A minibinder for a peptidoglycan binding-like domain

The starting design is a 63-residue minibinder that lays its first two helices against a largely loop-built surface of its target, a peptidoglycan binding-like domain-containing protein from Pseudomonadota.

Target sequence: MAFSTTLIGTSGKLHTTYNTDWSVGRIGSNTREDVMLVQALFKIFYYELLGFNHDFDPPPNWNEVIAVDGYYGPVTQKHITHFQEQAIARGRKVLPDGIFDPFREPGASSTISKTRYALDLLNNGCANSCEEQNIDNYSNLPNREDMPALLRSALKKVKKKASKYS

Starting binder sequence: EPDFKLLGINVAQAVANPGDPLYRKRARKVLDFTARLAAANPDKPEYRENYERFLAEYRKLEQ

Modelled complex:
């Protein structure tokens, strides 16, 4: 299901990014651990990094932290659509289709649509803002006690390719 | 669960940098969010307590 990918940065340090095995969103497979990962990244980006995420405000009427429960529903879909719209408004080439596909590789564009993967951009947003604030909310995700055991267990699996592309 | 320590940094930065409109804007976002969060969760008194603490800190800018 959801998994970690390890990268070697410019300094030789290991960096972790998180990917889904299948699509989350409209017409996605919406597997439980994949949905949990997307929800956890939104929790970090919009709610934990509020004020530090370069004006990426959560969806309108933001009066609750998104739940990390693995149940795909209207709240999760609203965040997916909202993030895609925000990325486009900031000049990123993102497909506004309401679907988070697994990215093929960090930083890669889709070979079909020539757009960036929104899930990859969300990972980058979380990682960059956490690094700027010198906090581990994103990098420690597989070990966070406030995350579901299913998500923590899934993210301890290290892979390079989502099952969608294998 | 909200990360009130991290949210509180926004307010502390505004107080430490009272002439910077960017930090003040961020602090206002945190105040607005934590107020709405407390109102939506009356059964969680720590949410209201944190909002009230942040508001008291922010009011130092109005003195």

All structures here are computed, and every verdict on binding comes from a predicted interface, not a measurement.

In the binder's N-terminal loop, P2 rests on target V65 and D3 hydrogen-bonds to target N137. Helix 1 brings L6, L7, I9 and N10 to the patch around target L50 and F52. From helix 2, K25 and K29 face the target's acidic D55 and D57, R26 meets target G51, F33 sits against target Y47, L50 and W62, and R36 and A40 lean on target N63. Each variant is made from, and compared with, the working design, meaning the best one so far.

1. L6F/F33I is expected to hurt binding badly. Binder L6 lies against target E48, F52 and I135, while binder F33 covers the target's Y47, L50 and W62. The variant cannot be placed reliably on the target, and this pair alone does not tell us which mutation is responsible.

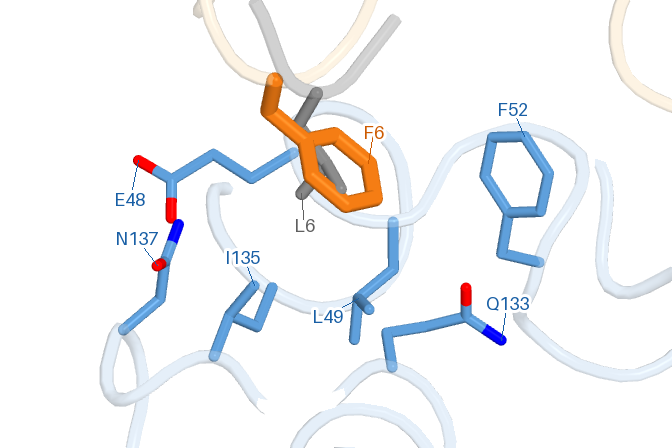
L6F near target E48, F52 and I135, with the old side chain gray, the new one orange and target residues blue. Throughout, dashed lines are the polar contacts of just the one model drawn; the text counts only contacts that most of the models share.

2. With D3N, predicted affinity decreases. The binder's aspartate hydrogen-bonds to target N137, and the asparagine variant has no dependable placement. An amide could in principle make a similar bond, so the carboxylate may be the better acceptor here.

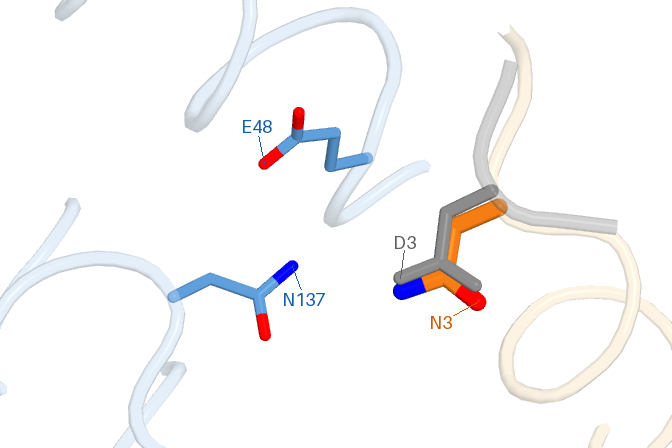
D3N with target E48 and N137.

3. L6F on its own sharply lowers predicted affinity. The model again fails to settle on a binding mode, so this mutation does damage without F33I. A rigid ring is probably too bulky for the space leucine occupies among target E48, F52 and I135.

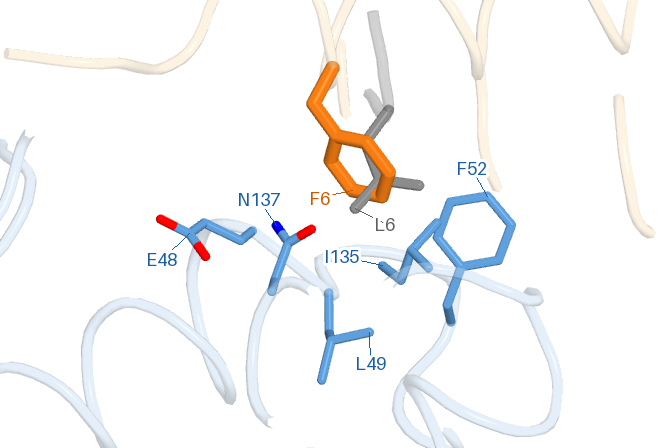
L6F among target E48, L49, F52, I135 and N137.

4. N41Q is expected to help, and it enters the working design. In the loop after binder helix 2, asparagine only grazes target N63, whereas glutamine hydrogen-bonds to that residue's backbone. The extra methylene appears to give the same amide the reach it needs.

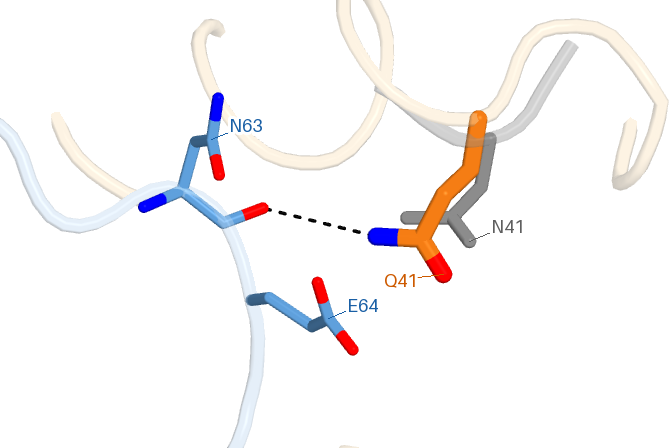
N41Q beside target N63 and E64.

5. K29E brings a large decrease in predicted affinity. The binder's lysine forms salt bridges with target D55 and D57. No trustworthy complex emerges for glutamate, but repulsion is the likely explanation, since a carboxylate would now face an acidic loop.

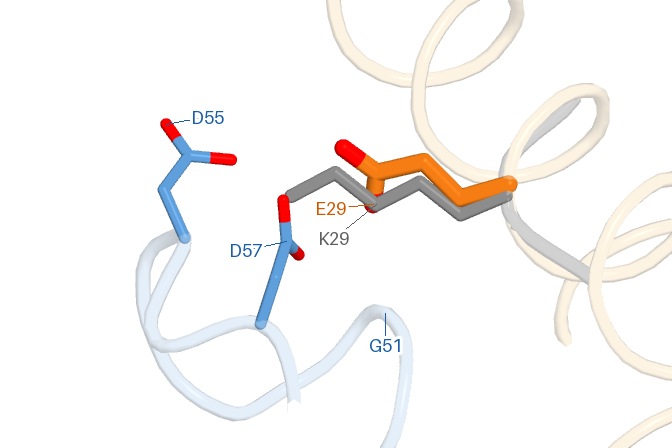
K29E, overlaid on the earlier design's pose, with target G51, D55 and D57.

6. For E1Q/L22K, predicted affinity increases, and both mutations are kept. Binder E1 hardly reaches target K43, while Q1 hydrogen-bonds to it through its own backbone. Binder position 22, on helix 2, makes no lasting target contact as either leucine or lysine. The new bond is suggestive, but neither mutation can be credited separately.

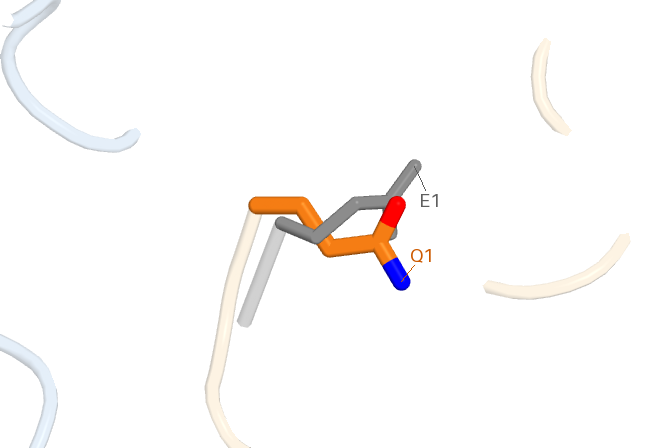
E1Q, with no target residue near enough to be drawn.

7. R36I is expected to hurt a great deal. In the working design, R36 hydrogen-bonds to the backbone of target W62 as well as lying against target N63. Isoleucine retains the packing but has no side-chain donor, which plausibly accounts for the loss. Farther off, binder L6 loses contact with target E48.

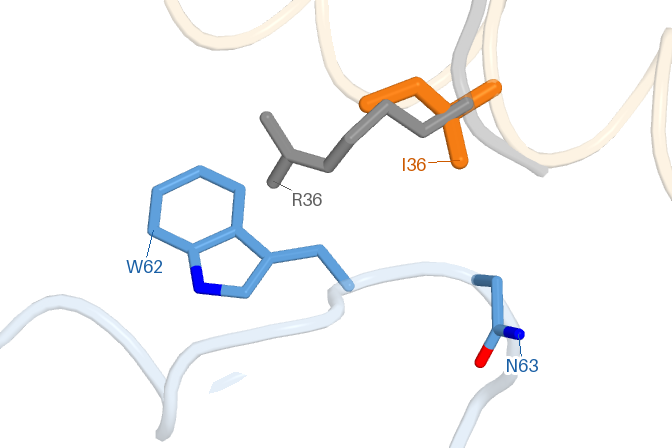
R36I with target W62 and N63.

8. A40G lowers predicted affinity. The alanine methyl, at the end of binder helix 2, rests on target N63, and glycine leaves only a glancing contact. Glycine's flexibility may also loosen the end of the helix.

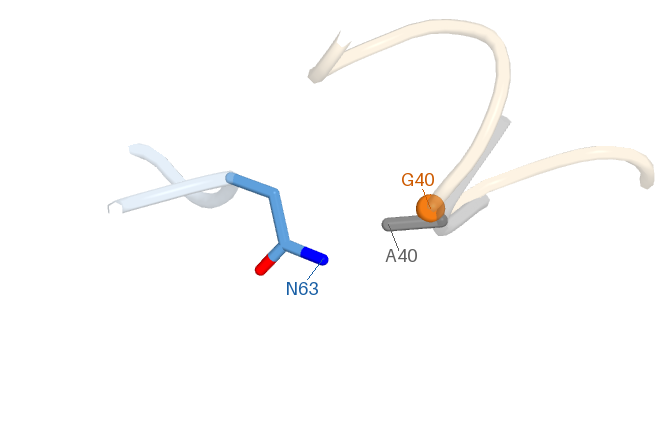
A40G next to target N63.

9. With R26W/A40Y, predicted affinity falls steeply. Binder R26 lies on target G51 and hydrogen-bonds to its backbone, and binder A40 fits against target N63. The variant's placement is uncertain. Either large aromatic could crowd its site, but their effects cannot be separated.

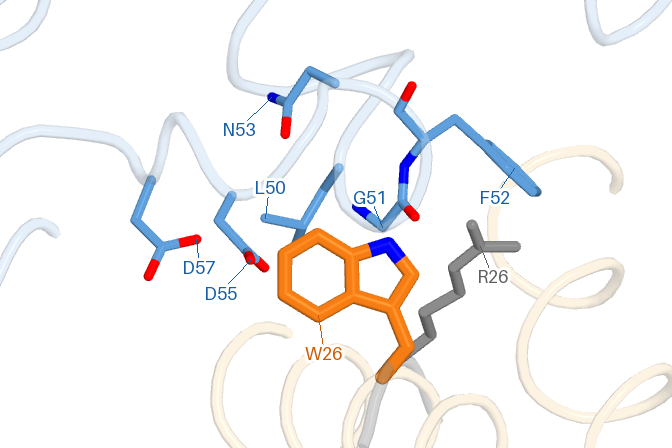
R26W, superimposed on the earlier design's pose, near target L50, G51, F52 and D55.

10. L37K is expected to hurt severely. In the working design this helix 2 leucine packs against target E64. Lysine might look like a natural partner for that glutamate, yet no reliable complex results. The site seems to value leucine's nonpolar shape over a complementary charge.

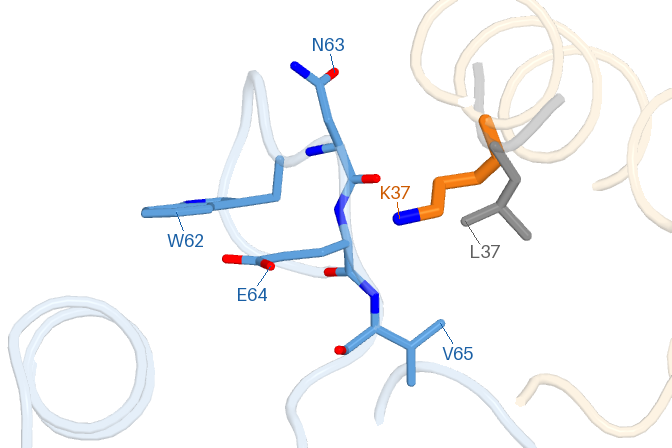
L37K with target W62, N63, E64 and V65.

11. R26M/L37F greatly reduces predicted affinity. Methionine cannot donate binder R26's hydrogen bond to the target G51 backbone, and phenylalanine adds bulk where binder L37 meets target E64. Either could matter, and the modelled arrangement is too uncertain to say more.

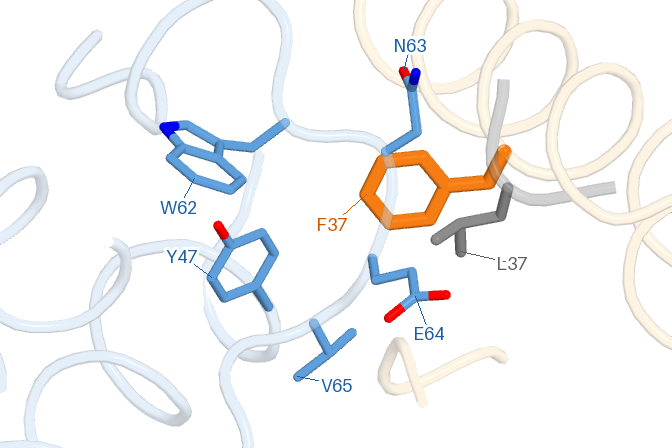
L37F near target Y47, W62, N63, E64 and V65.

12. Predicted affinity decreases with R36K. Lysine preserves the charge, but loses the hydrogen bond to the target W62 backbone and only brushes target N63. Taken with R36I, this suggests that arginine's length and guanidinium group supply something that neither charge nor packing alone replaces.

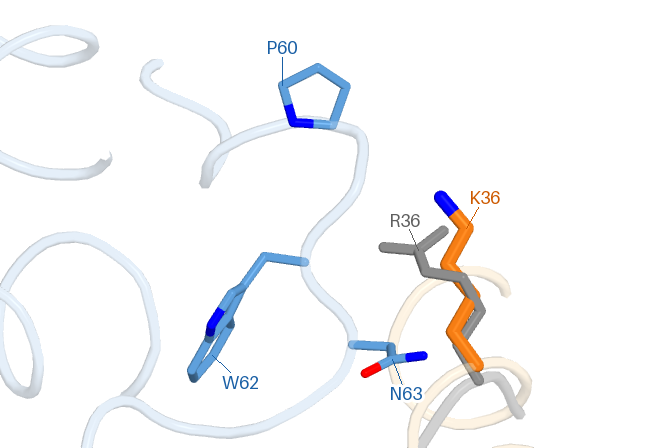
R36K with target P60, W62 and N63.

13. D3A is expected to hurt considerably. Binder D3 now lies against target E48 while bonding to target N137, and the alanine variant finds no convincing position. As with D3N, the carboxylate seems important despite its acidic neighbour, and alanine offers no side-chain hydrogen bonding at all.

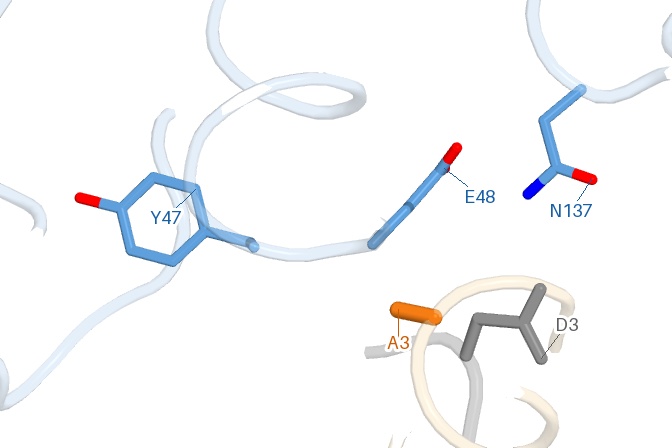
D3A beside target Y47, E48 and N137.

14. Q13R causes a large drop in predicted affinity. The helix 1 glutamine scarcely meets target F52 and Q133, whereas arginine rests on F52 and hydrogen-bonds to the target G51 backbone. However, binder Q41 loses its bond to target N63. The local gain may come at the cost of how the far end of the binder sits.

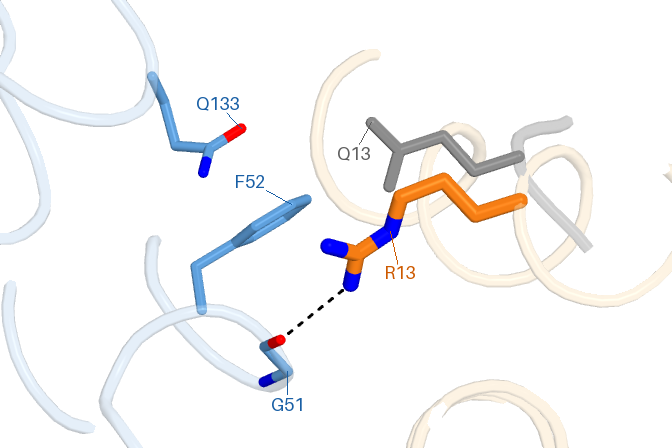
Q13R with target G51, F52 and Q133.

15. L6V produces a large increase in predicted affinity and joins the working design. Valine keeps leucine's contact with target I135 but gives up target E48 and F52, and binder L7 leaves target L50. In exchange, binder Q13 hydrogen-bonds to target Q133 and binder K29 settles against target L50. A smaller side chain may let the helices seat better, which also fits the result for the bulkier L6F.

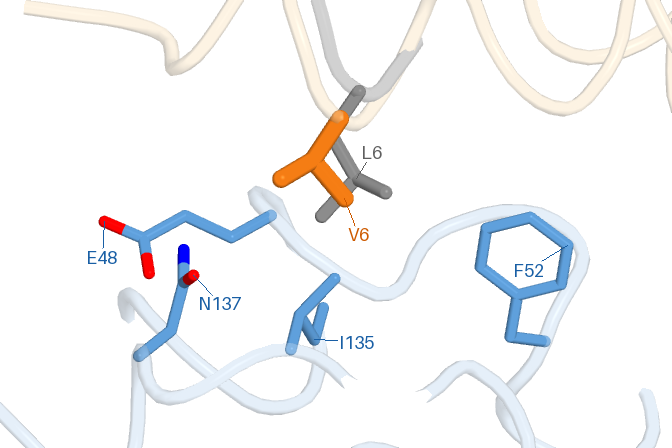
L6V among target E48, F52, I135 and N137.

16. With L37V, predicted affinity decreases sharply. Leucine by now spans target N63 and E64, and valine reaches only N63. Binder L7 regains target L50, evidently without compensating. Alongside L37K, this points to a need for both reach and nonpolar character.

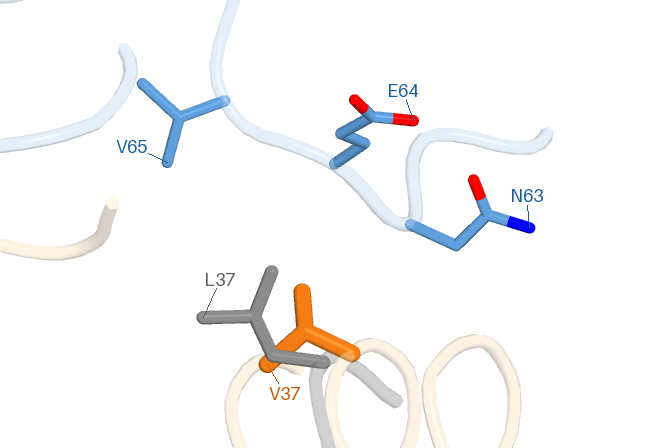
L37V with target N63, E64 and V65.

17. Q41E is expected to hurt substantially. The hydrogen bond to the target N63 backbone disappears, glutamate holds no stable contact, and binder L37 comes away from target E64. Glutamate has glutamine's length but lacks its donor, and the target's nearby E64 may repel it.

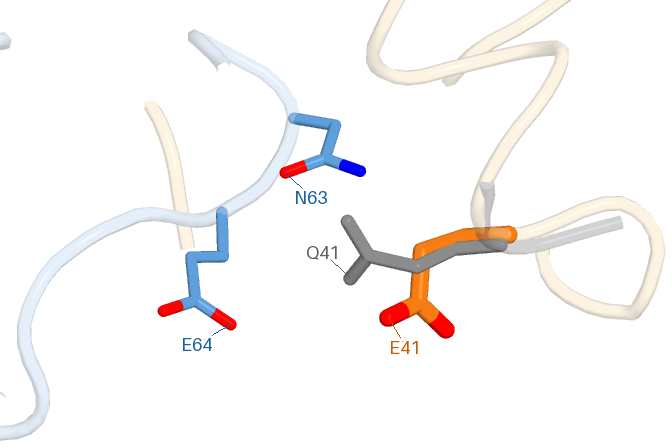
Q41E beside target N63 and E64.

18. N10I/F33L leaves predicted affinity far lower. Binder N10 hydrogen-bonds to the target L50 backbone and touches target F52, while binder F33 lies on target Y47, L50 and W62. The variant removes an amide and an aromatic ring together and has no well-defined placement, so the loss cannot be apportioned.

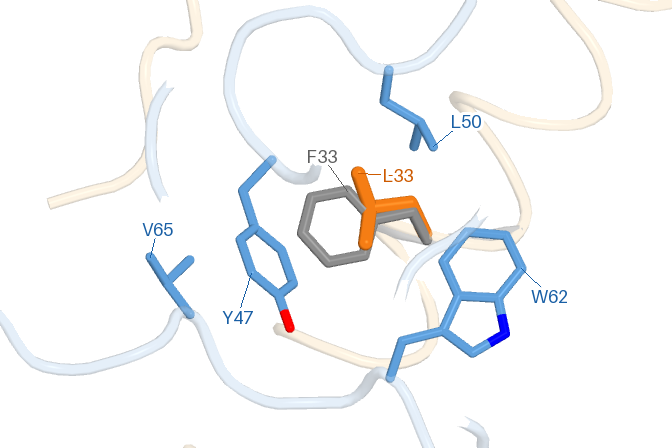
F33L, laid onto the earlier design's pose, with target Y47, L50, W62 and V65.

19. N10V decreases predicted affinity by a wide margin. Valine still touches target F52, as binder V6 now does, but the bond to the target L50 backbone is gone. Binder Q13 and Q41 also lose their bonds to target Q133 and N63, and binder K29 leaves target L50. The asparagine probably helps hold the whole interface in register.

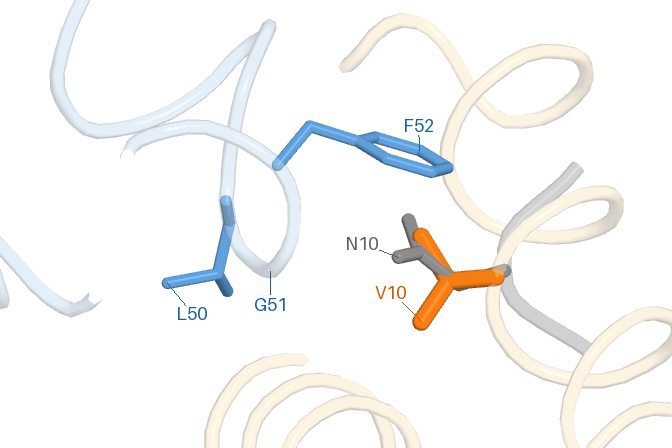
N10V with target L50, G51 and F52.

The best design overall is variant 15, which carries E1Q/L6V/L22K/N41Q. Its interface is modelled with confidence, and its predicted affinity is far above that of the starting design.

Final binder sequence: QPDFKVLGINVAQAVANPGDPKYRKRARKVLDFTARLAAAQPDKPEYRENYERFLAEYRKLEQ

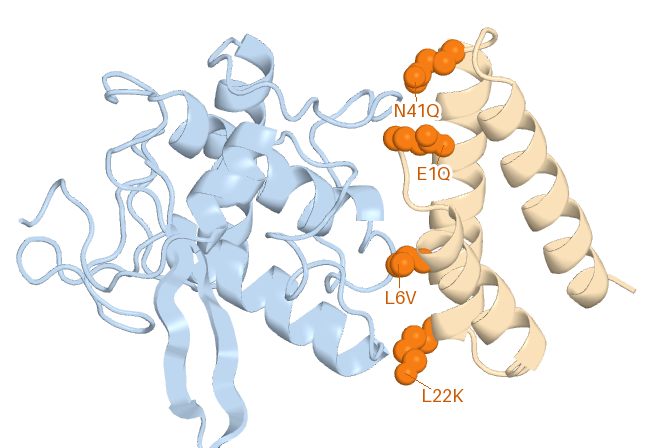
The whole final complex, with the target pale blue, the binder pale orange and side chains that differ from the start as orange spheres.

The predictions favor a binder that hydrogen-bonds to the exposed backbone of this target's loops: asparagine at binder position 10 for target L50, and glutamine at 41 for target N63. Binder R26 does the same for target G51, though it is never mutated alone. Arginine is also preferred at binder position 36, although its bond to target W62 is absent from the final model, where it rests on target N63. Charge is favored in particular places, with lysine at binder position 29 facing target D55 and D57, and aspartate at 3 meeting target N137. Glutamine at binder position 13 adds a bond to target Q133.

For packing, the predictions favor closely matched sizes: valine at binder position 6 against target I135, leucine at 37 across target N63 and E64, and alanine at 40 on target N63. Binder F33 covers the target's Y47, L50 and W62, though its separate contribution is untested. The changes to avoid in the binder are a large ring at 6, arginine at 13, acids at 29 or 41, a shorter or positively charged side chain at 37, glycine at 40, and nonpolar replacements at 3, 10 or 36.